# Side-chain replacements in a nanobody against an HTH cro/C1-type domain-containing protein

Target, an HTH cro/C1-type domain-containing protein: MTMSQTLTAGDPERARVMTMAVMRAAEKLGLSGKDLATILGVSEPTVSRMRKNEFRLEEGSKAFELGALFVRLFRSLDAITGGDSKVAHAWLRNENRALGGRPLDQIKTITGLTHGLAYLDSRRAPL

Starting nanobody, numbered sequentially along the chain: QVQLVESGGGLVQAGGTLKLSCAASGSFSSSLRVAWYRQAPGKQRELVASILFDDFTNYADSVKGRFTISKDNAENTLYLRMNSLKPEDTAVYYCKAIELPNGYIYDYWGQGTQVTVSS

Folding the sequences together gives this model.
Amino acid sequence: MTMSQTLTAGDPERARVMTMAVMRAAEKLGLSGKDLATILGVSEPTVSRMRKNEFRLEEGSKAFELGALFVRLFRSLDAITGGDSKVAHAWLRNENRALGGRPLDQIKTITGLTHGLAYLDSRRAPL
Amino acid sequence: QVQLVESGGGLVQAGGTLKLSCAASGSFSSSLRVAWYRQAPGKQRELVASILFDDFTNYADSVKGRFTISKDNAENTLYLRMNSLKPEDTAVYYCKAIELPNGYIYDYWGQGTQVTVSS
């Protein structure tokens, strides 16, 4: 192993950090609990418990995988918008022909979420 | 894949100041979260300070007001400035990065740097 430290399977910190990242990204994008619940494929009460640190997205679950995609989408959008939450918020809520509708609606399915991520990644200015 | 190397530890008198550095071999710009942890002899490793998304910082209650975490993305270096050091701060300090490069989450640890605060 050439890394400084071996990764530990089942590390509960990964679940906590992913959950925090998801909640902070949702907050910066102005998502309702309902929107976030739909994106992650969880119930609204589950999102409420996530907000209270009473539930965490467990590594290996589908909700964790969707959370990872969502966080990656947020990071890509944040990079394009230069950290301007108003621009990012508007992007989600305005019609986008390439995505076939409002990005916020499109990312509520796994297909739309992956398409949205790919779209944003193609718009970044690579070196 | 990221390698993390801490430096700046050492022996210091109570009330003193140290600045720890954590140099990354890769880019910190892709880091989801960067943090300092510490482990005192016979104790579990505990979070000292963290930065999420380059702008959300968190501190352990025991270090609030005395320690400052910062990150320099251009230099790929994470810092911990420790003021008003106490013997209770004696520990090995570790740098940690959590990355989300490809849909999987990865965490990387440094090897640690010893901080010893004498009375």

All structures and binding effects described here are computed predictions, not measurements.

## L32M

With L32M in CDR1, predicted binding is weaker than for the starting design. The leucine rests against target V17, whereas the methionine reaches to A21 and V71, and binder I105 gains a hydrogen bond to the backbone or through its own backbone with target R14. The more flexible side chain may be a poor trade for the fit against V17. The starting nanobody remains the working design.

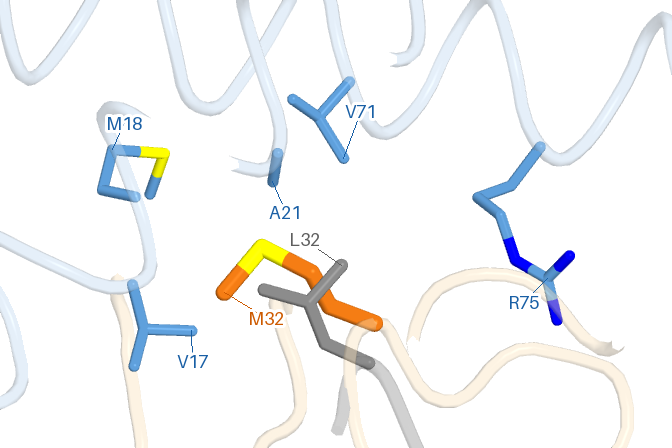
L32M near target V17, A21 and V71, with the old side chain gray, the new one orange and target residues blue. Only one of the repeated predictions is pictured each time, with dashes for its possible hydrogen bonds; the text goes by what most predictions agree on, which may be fewer bonds.

## R33K

R33K, also in CDR1, comes out far behind in the prediction. Lysine keeps the arginine's salt bridge to target E13 and its contact with V17, but places its charge near target R16. Binder S30 also loses its backbone hydrogen bond to target R75. Repulsion from R16 could contribute, and we keep the arginine.

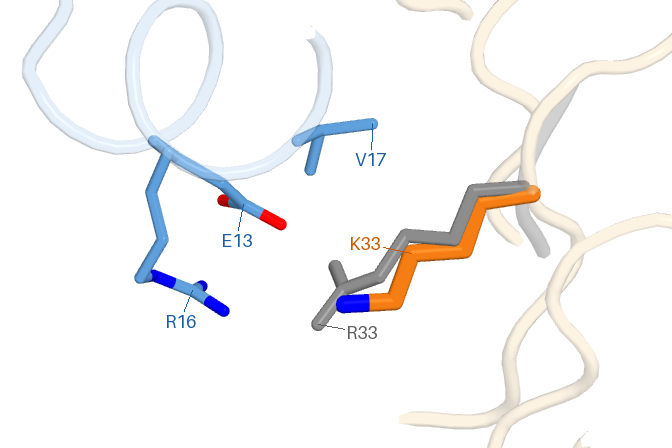
R33K with target E13, R16 and V17.

## Y106F

The CDR3 mutant Y106F is inferior by the score. The tyrosine only grazes target L7, and the phenylalanine only grazes R14. Such marginal contacts do not explain the loss. The tyrosine stays.

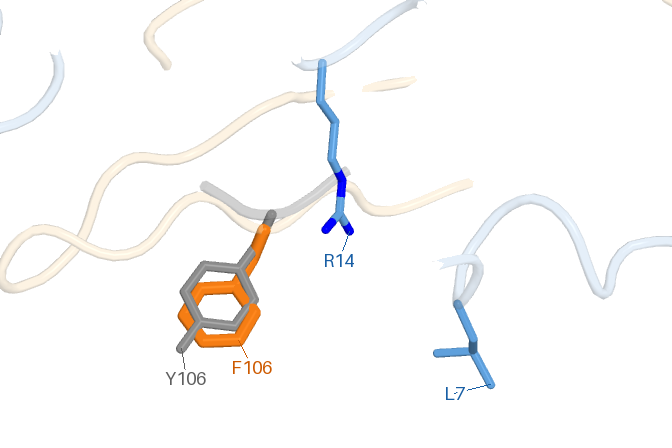
Y106F with target L7 and R14.

## F53M/D55K/L100Q

Combining F53M and D55K in CDR2 with L100Q in CDR3 is expected to reduce affinity greatly, and the mutant cannot be placed reliably on the target. In the working design, F53 lies against target A21, R24, A25, V71, F74 and R75, D55 pairs with K28, and L100 covers M18, A68, V71 and R72. Removing a ring, reversing a charge and making a hydrophobic residue polar could each hurt, so we cannot assign the blame. None is kept.

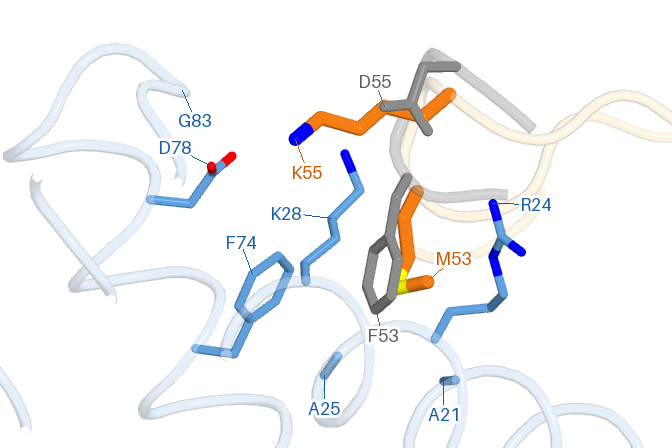
F53M and D55K, with the mutant laid onto the earlier design's pose, near target A21, R24, K28 and F74.

## R33F

R33F in CDR1 comes out far ahead in the prediction. Phenylalanine gives up the salt bridge to target E13, keeps the V17 contact and adds M20. This patch apparently rewards nonpolar surface more than an ion pair, which is costly to desolvate and here lies near target R16. R33F enters the working design.

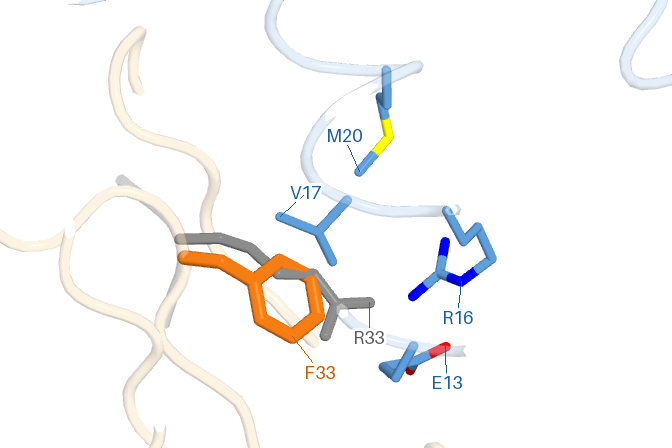
R33F with target E13, R16, V17 and M20.

## F33S

Replacing that phenylalanine with serine, F33S, makes predicted binding weaker. Serine still touches target V17 but no longer reaches M20. The nanobody shifts, bringing its F56 against M20 while its L32 leaves target A21. The ring therefore seems to contribute packing of its own, beyond removing a charge, and F33 stays.

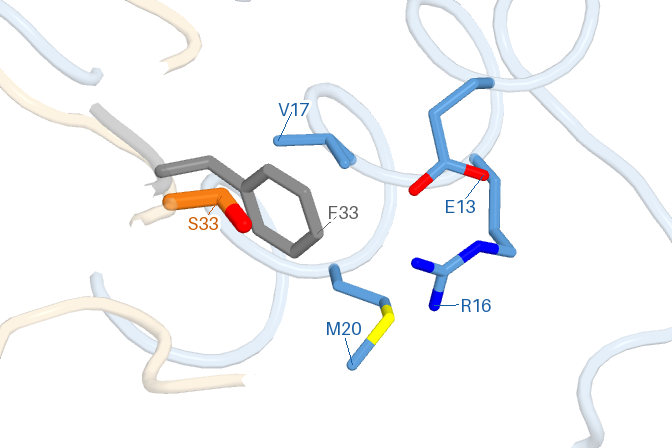
F33S with target E13, R16, V17 and M20.

## D107V

With D107V in CDR3, predicted binding is much weaker. The aspartate forms a salt bridge with target R14, although it also sits near the like-charged D11. Valine merely leans against R14. Losing the ion pair appears to cost much more than relief from D11 returns, so the replacement is dropped.

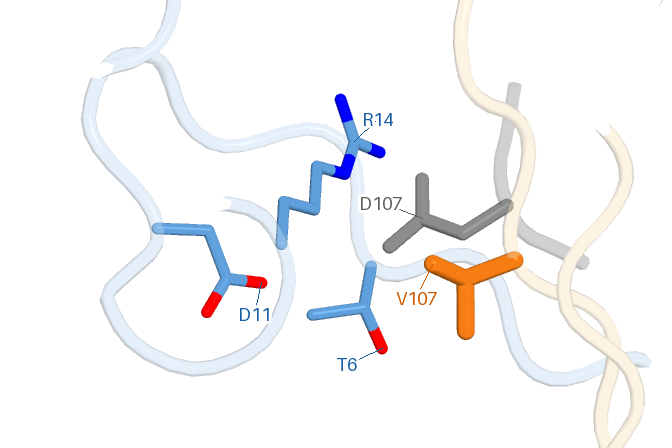
D107V with target T6, D11 and R14.

## I98V

I98V in CDR3 is about level with the working design by the score. Isoleucine sits against target V17, and valine, one carbon smaller, hardly reaches it. That extra contact seems to be worth little. We keep I98.

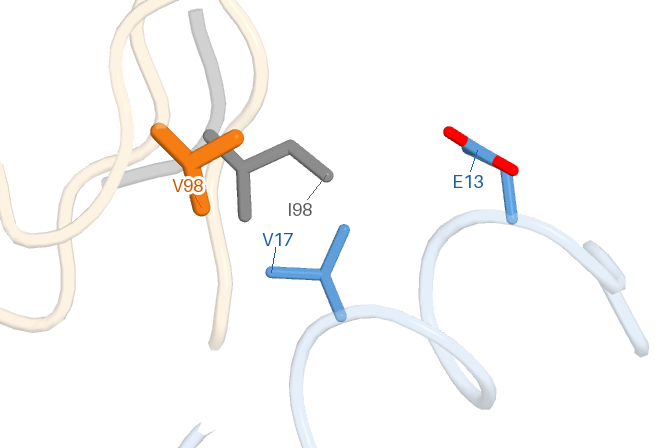
I98V with target E13 and V17.

## N102W

The CDR3 replacement N102W leaves predicted binding essentially unchanged. Both side chains only brush target R72, though binder D54 picks up a contact with target R24. The large indole presumably finds little surface to bury, and it is not carried forward.

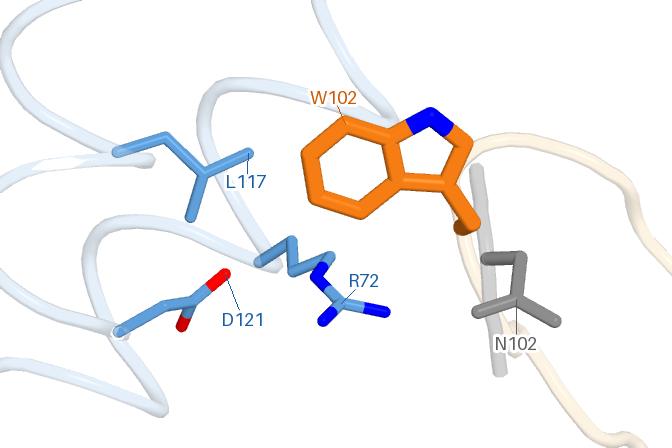
N102W with target R72, L117 and D121.

## D107Q

D107Q comes out far behind in the prediction. Glutamine hydrogen-bonds to target D11 and lies against R14, but cannot form the aspartate's salt bridge. Since both a polar and a nonpolar neutral side chain fare badly here, the negative charge is probably what counts. D107 stays.

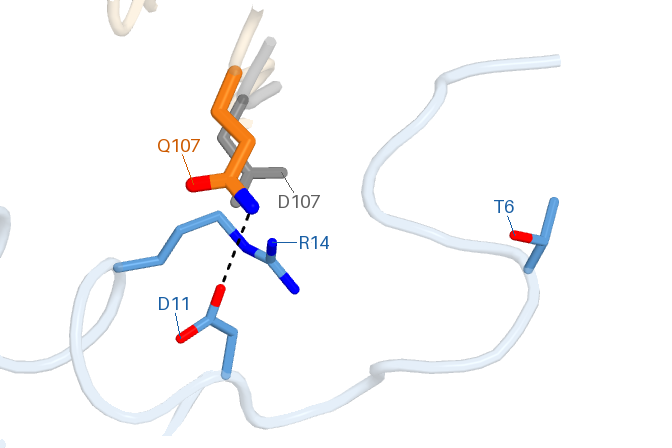
D107Q with target T6, D11 and R14.

## I105L

I105L in CDR3 is expected to enhance affinity. Leucine retains the isoleucine's contacts with target R14 and F64 and adds M18, while binder D54 comes against target R24. The two side chains are isomers, so the benefit is likely one of shape, with the branch farther from the backbone fitting this surface better. The working design now carries R33F/I105L.

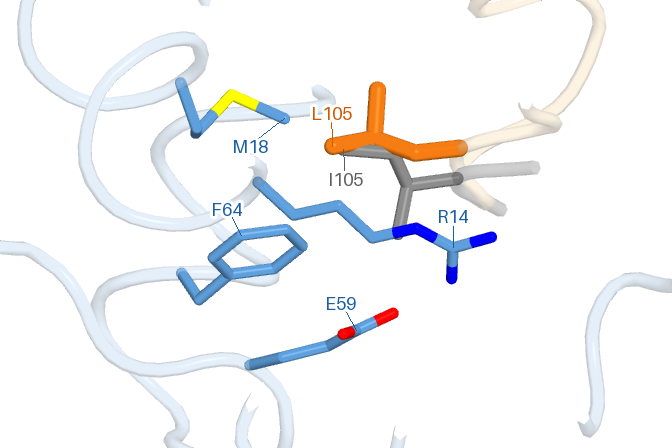
I105L with target R14, M18 and F64.

## I98R/N102G/D107S

The CDR3 triple mutant I98R/N102G/D107S is far inferior by the score. It docks differently: R98 abandons the isoleucine's contact with target V17, hydrogen-bonds to the backbone of A79 and I80, and touches T81 and G82. Neither G102 nor S107 engages the target consistently, so the salt bridge to R14 is gone. That fits the other replacements of D107, but the three effects cannot be separated. All are discarded.

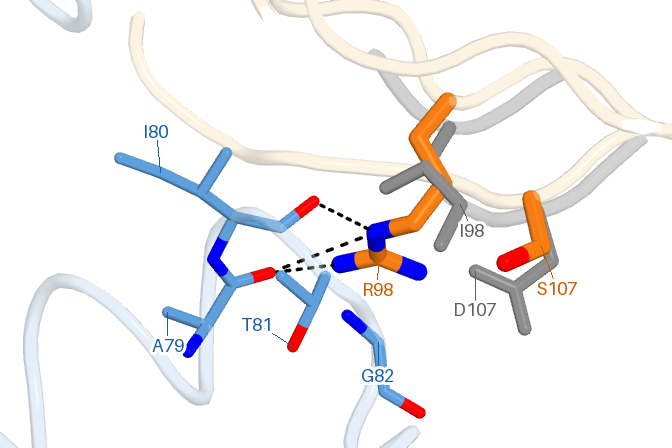
I98R and D107S, with the old binder laid onto the new pose, near target A79, I80, T81 and G82.

## F56Y

F56Y in CDR2 comes out about even in the prediction. Tyrosine preserves the ring's contact with target R24 and also reaches M20. The hydroxyl seems to be tolerated without offering a clear benefit, and the working design keeps F56.

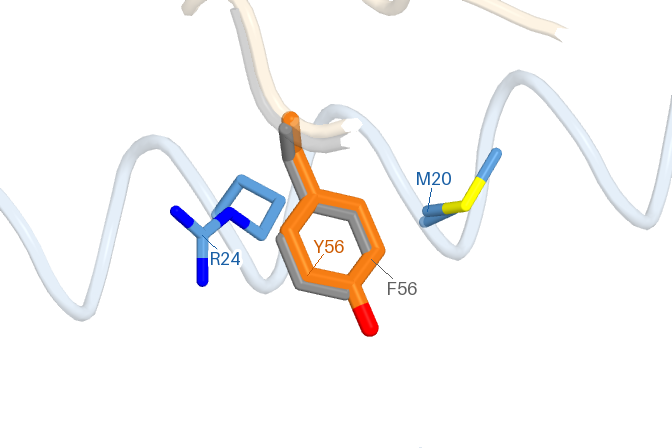
F56Y with target M20 and R24.

## L100Y

L100Y in CDR3 is expected to reduce affinity. Leucine contacts target M18, A68, V71 and R72. Tyrosine retains A68 and R72 and hydrogen-bonds to the A68 backbone, but loses M18 and V71. The hydrogen bond apparently does not repay the lost hydrophobic packing, so leucine stays.

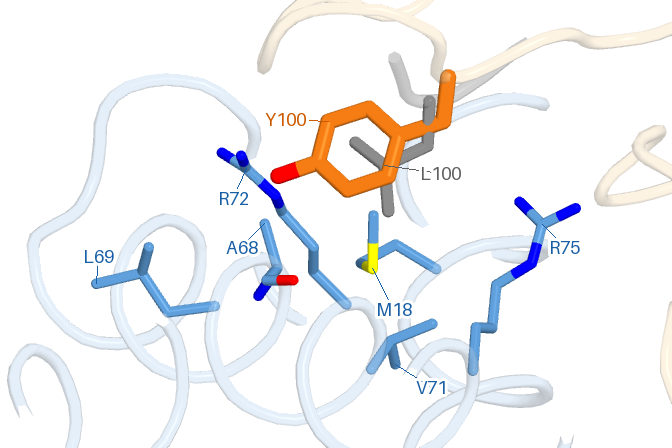
L100Y with target M18, A68, V71 and R72.

## Y104R

With Y104R in CDR3, predicted binding is much the same. Neither side chain makes a lasting contact with the target, which probably explains why so different a chemistry goes unnoticed. We retain the tyrosine.

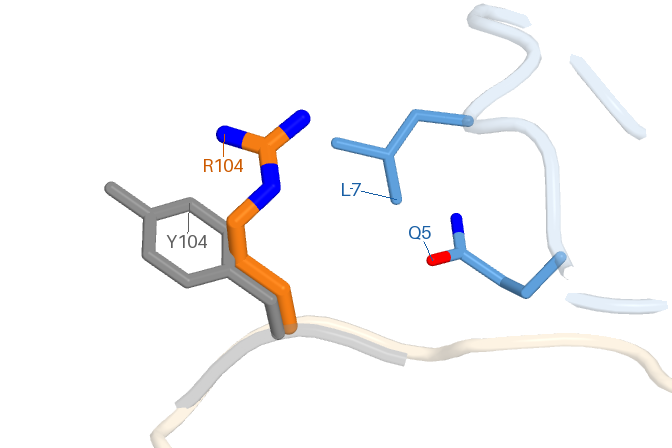
Y104R with target Q5 and L7.

## N58E

N58E in CDR2 roughly ties with the working design by the score. The asparagine has no consistent partner, whereas glutamate forms a salt bridge with target R16 and touches M20. Elsewhere, binder F53 gains contacts with target R24 and V71, and binder D55 pairs with K28. However, binder L32 leaves target V17, and binder D54 loses its packing and salt bridge with R24. These gains and losses may cancel, and N58 stays.

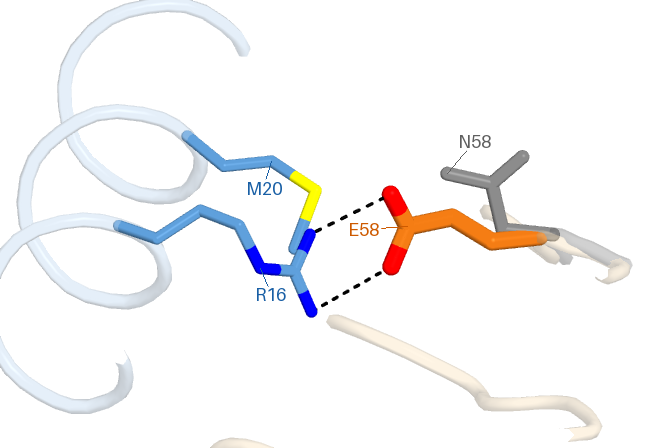
N58E with target R16 and M20.

## F56D

The CDR2 mutant F56D comes out behind in the prediction. Aspartate still touches target R24 but forms no salt bridge with it, and binder D107 gains some packing with target R14. Given that tyrosine is tolerated here, R24 seems to prefer a broad ring at this position to a short carboxylate. The replacement is dropped.

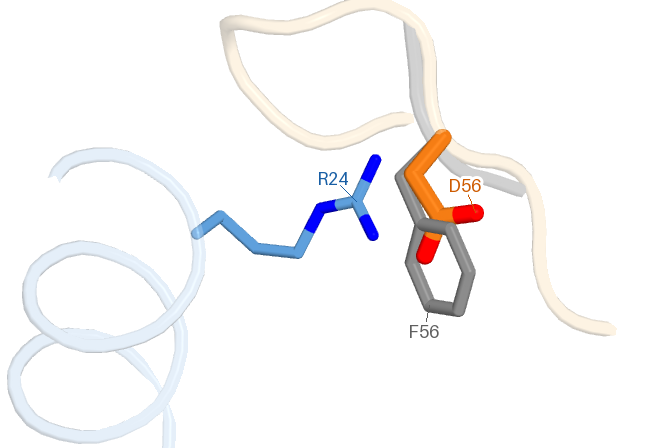
F56D with target R24.

## F56Y/N58E/G103I

With F56Y and N58E in CDR2 and G103I in CDR3, predicted binding is stronger. As in the single mutants, Y56 contacts target M20 and R24, and E58 pairs with R16 and touches M20. Glycine 103 only skims target A68 and R72, whereas isoleucine settles against E65, A68 and L69. Because the first two replacements are neutral individually, this new packing is a plausible source of the gain. G103I is never tested alone, however, so the three may act together. All join the working design.

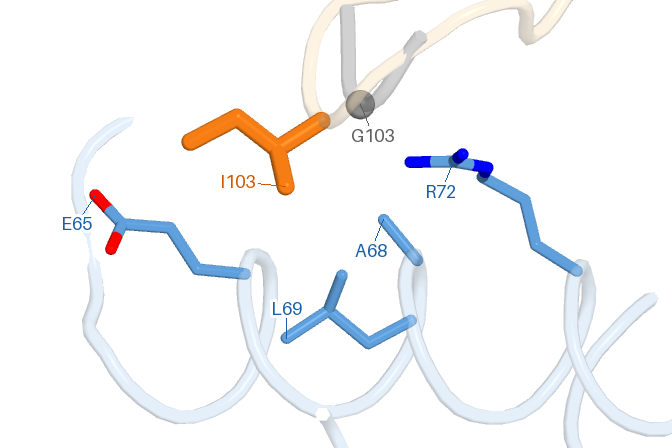
G103I with target E65, A68, L69 and R72.

## What this target wants from a binder

The best design overall carries R33F/F56Y/N58E/G103I/I105L. It comes out far ahead of the starting nanobody in the prediction, and its interface is modelled with confidence.

Final sequence: QVQLVESGGGLVQAGGTLKLSCAASGSFSSSLFVAWYRQAPGKQRELVASILFDDYTEYADSVKGRFTISKDNAENTLYLRMNSLKPEDTAVYYCKAIELPNIYLYDYWGQGTQVTVSS

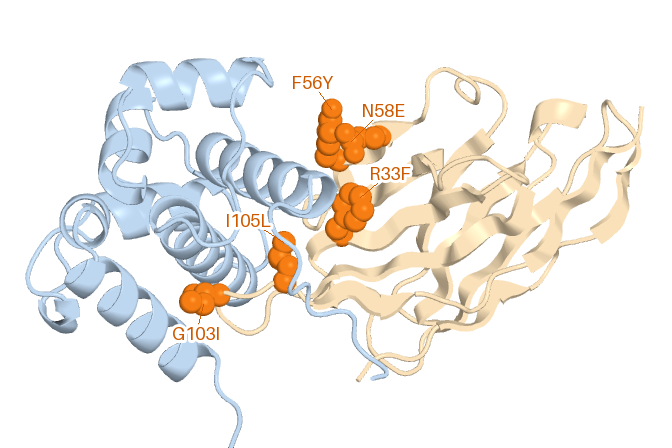
The final complex, with the target pale blue, the binder pale orange and the side chains that differ from the start as orange spheres.

The predictions favor close nonpolar packing against the target's helices. Target V17 and M20 are best served by phenylalanine at binder position 33, with leucine at 32. In CDR3, leucines suit positions 100 and 105, covering target M18, F64, A68 and V71 between them. Isoleucine at 103 extends that surface to L69, though its own contribution is unresolved. In CDR2, position 56 favors an aromatic ring against target R24. Binder L52 and F53 cover the surface around target A21, but neither is tested alone.

Among the charges, the strongest preference is for aspartate at binder position 107, opposite target R14. Binder D54 and E58 also pair with target R24 and R16 in the final model, although E58 brings no predicted gain by itself. Binder S30 and S31 add backbone hydrogen bonds with target R75, and framework Y37 hydrogen-bonds to target E13. Binder positions 102 and 104 tolerate the large changes tried singly, and 98 accepts valine.

The predictions argue against neutralizing binder D107, and against a positive or small side chain at 33. They also disfavor methionine at 32, aspartate at 56, tyrosine at 100 and, for reasons the contacts leave open, phenylalanine at 106. A new hydrogen bond is not favored when it comes at the cost of snug hydrophobic packing or the salt bridge to target R14.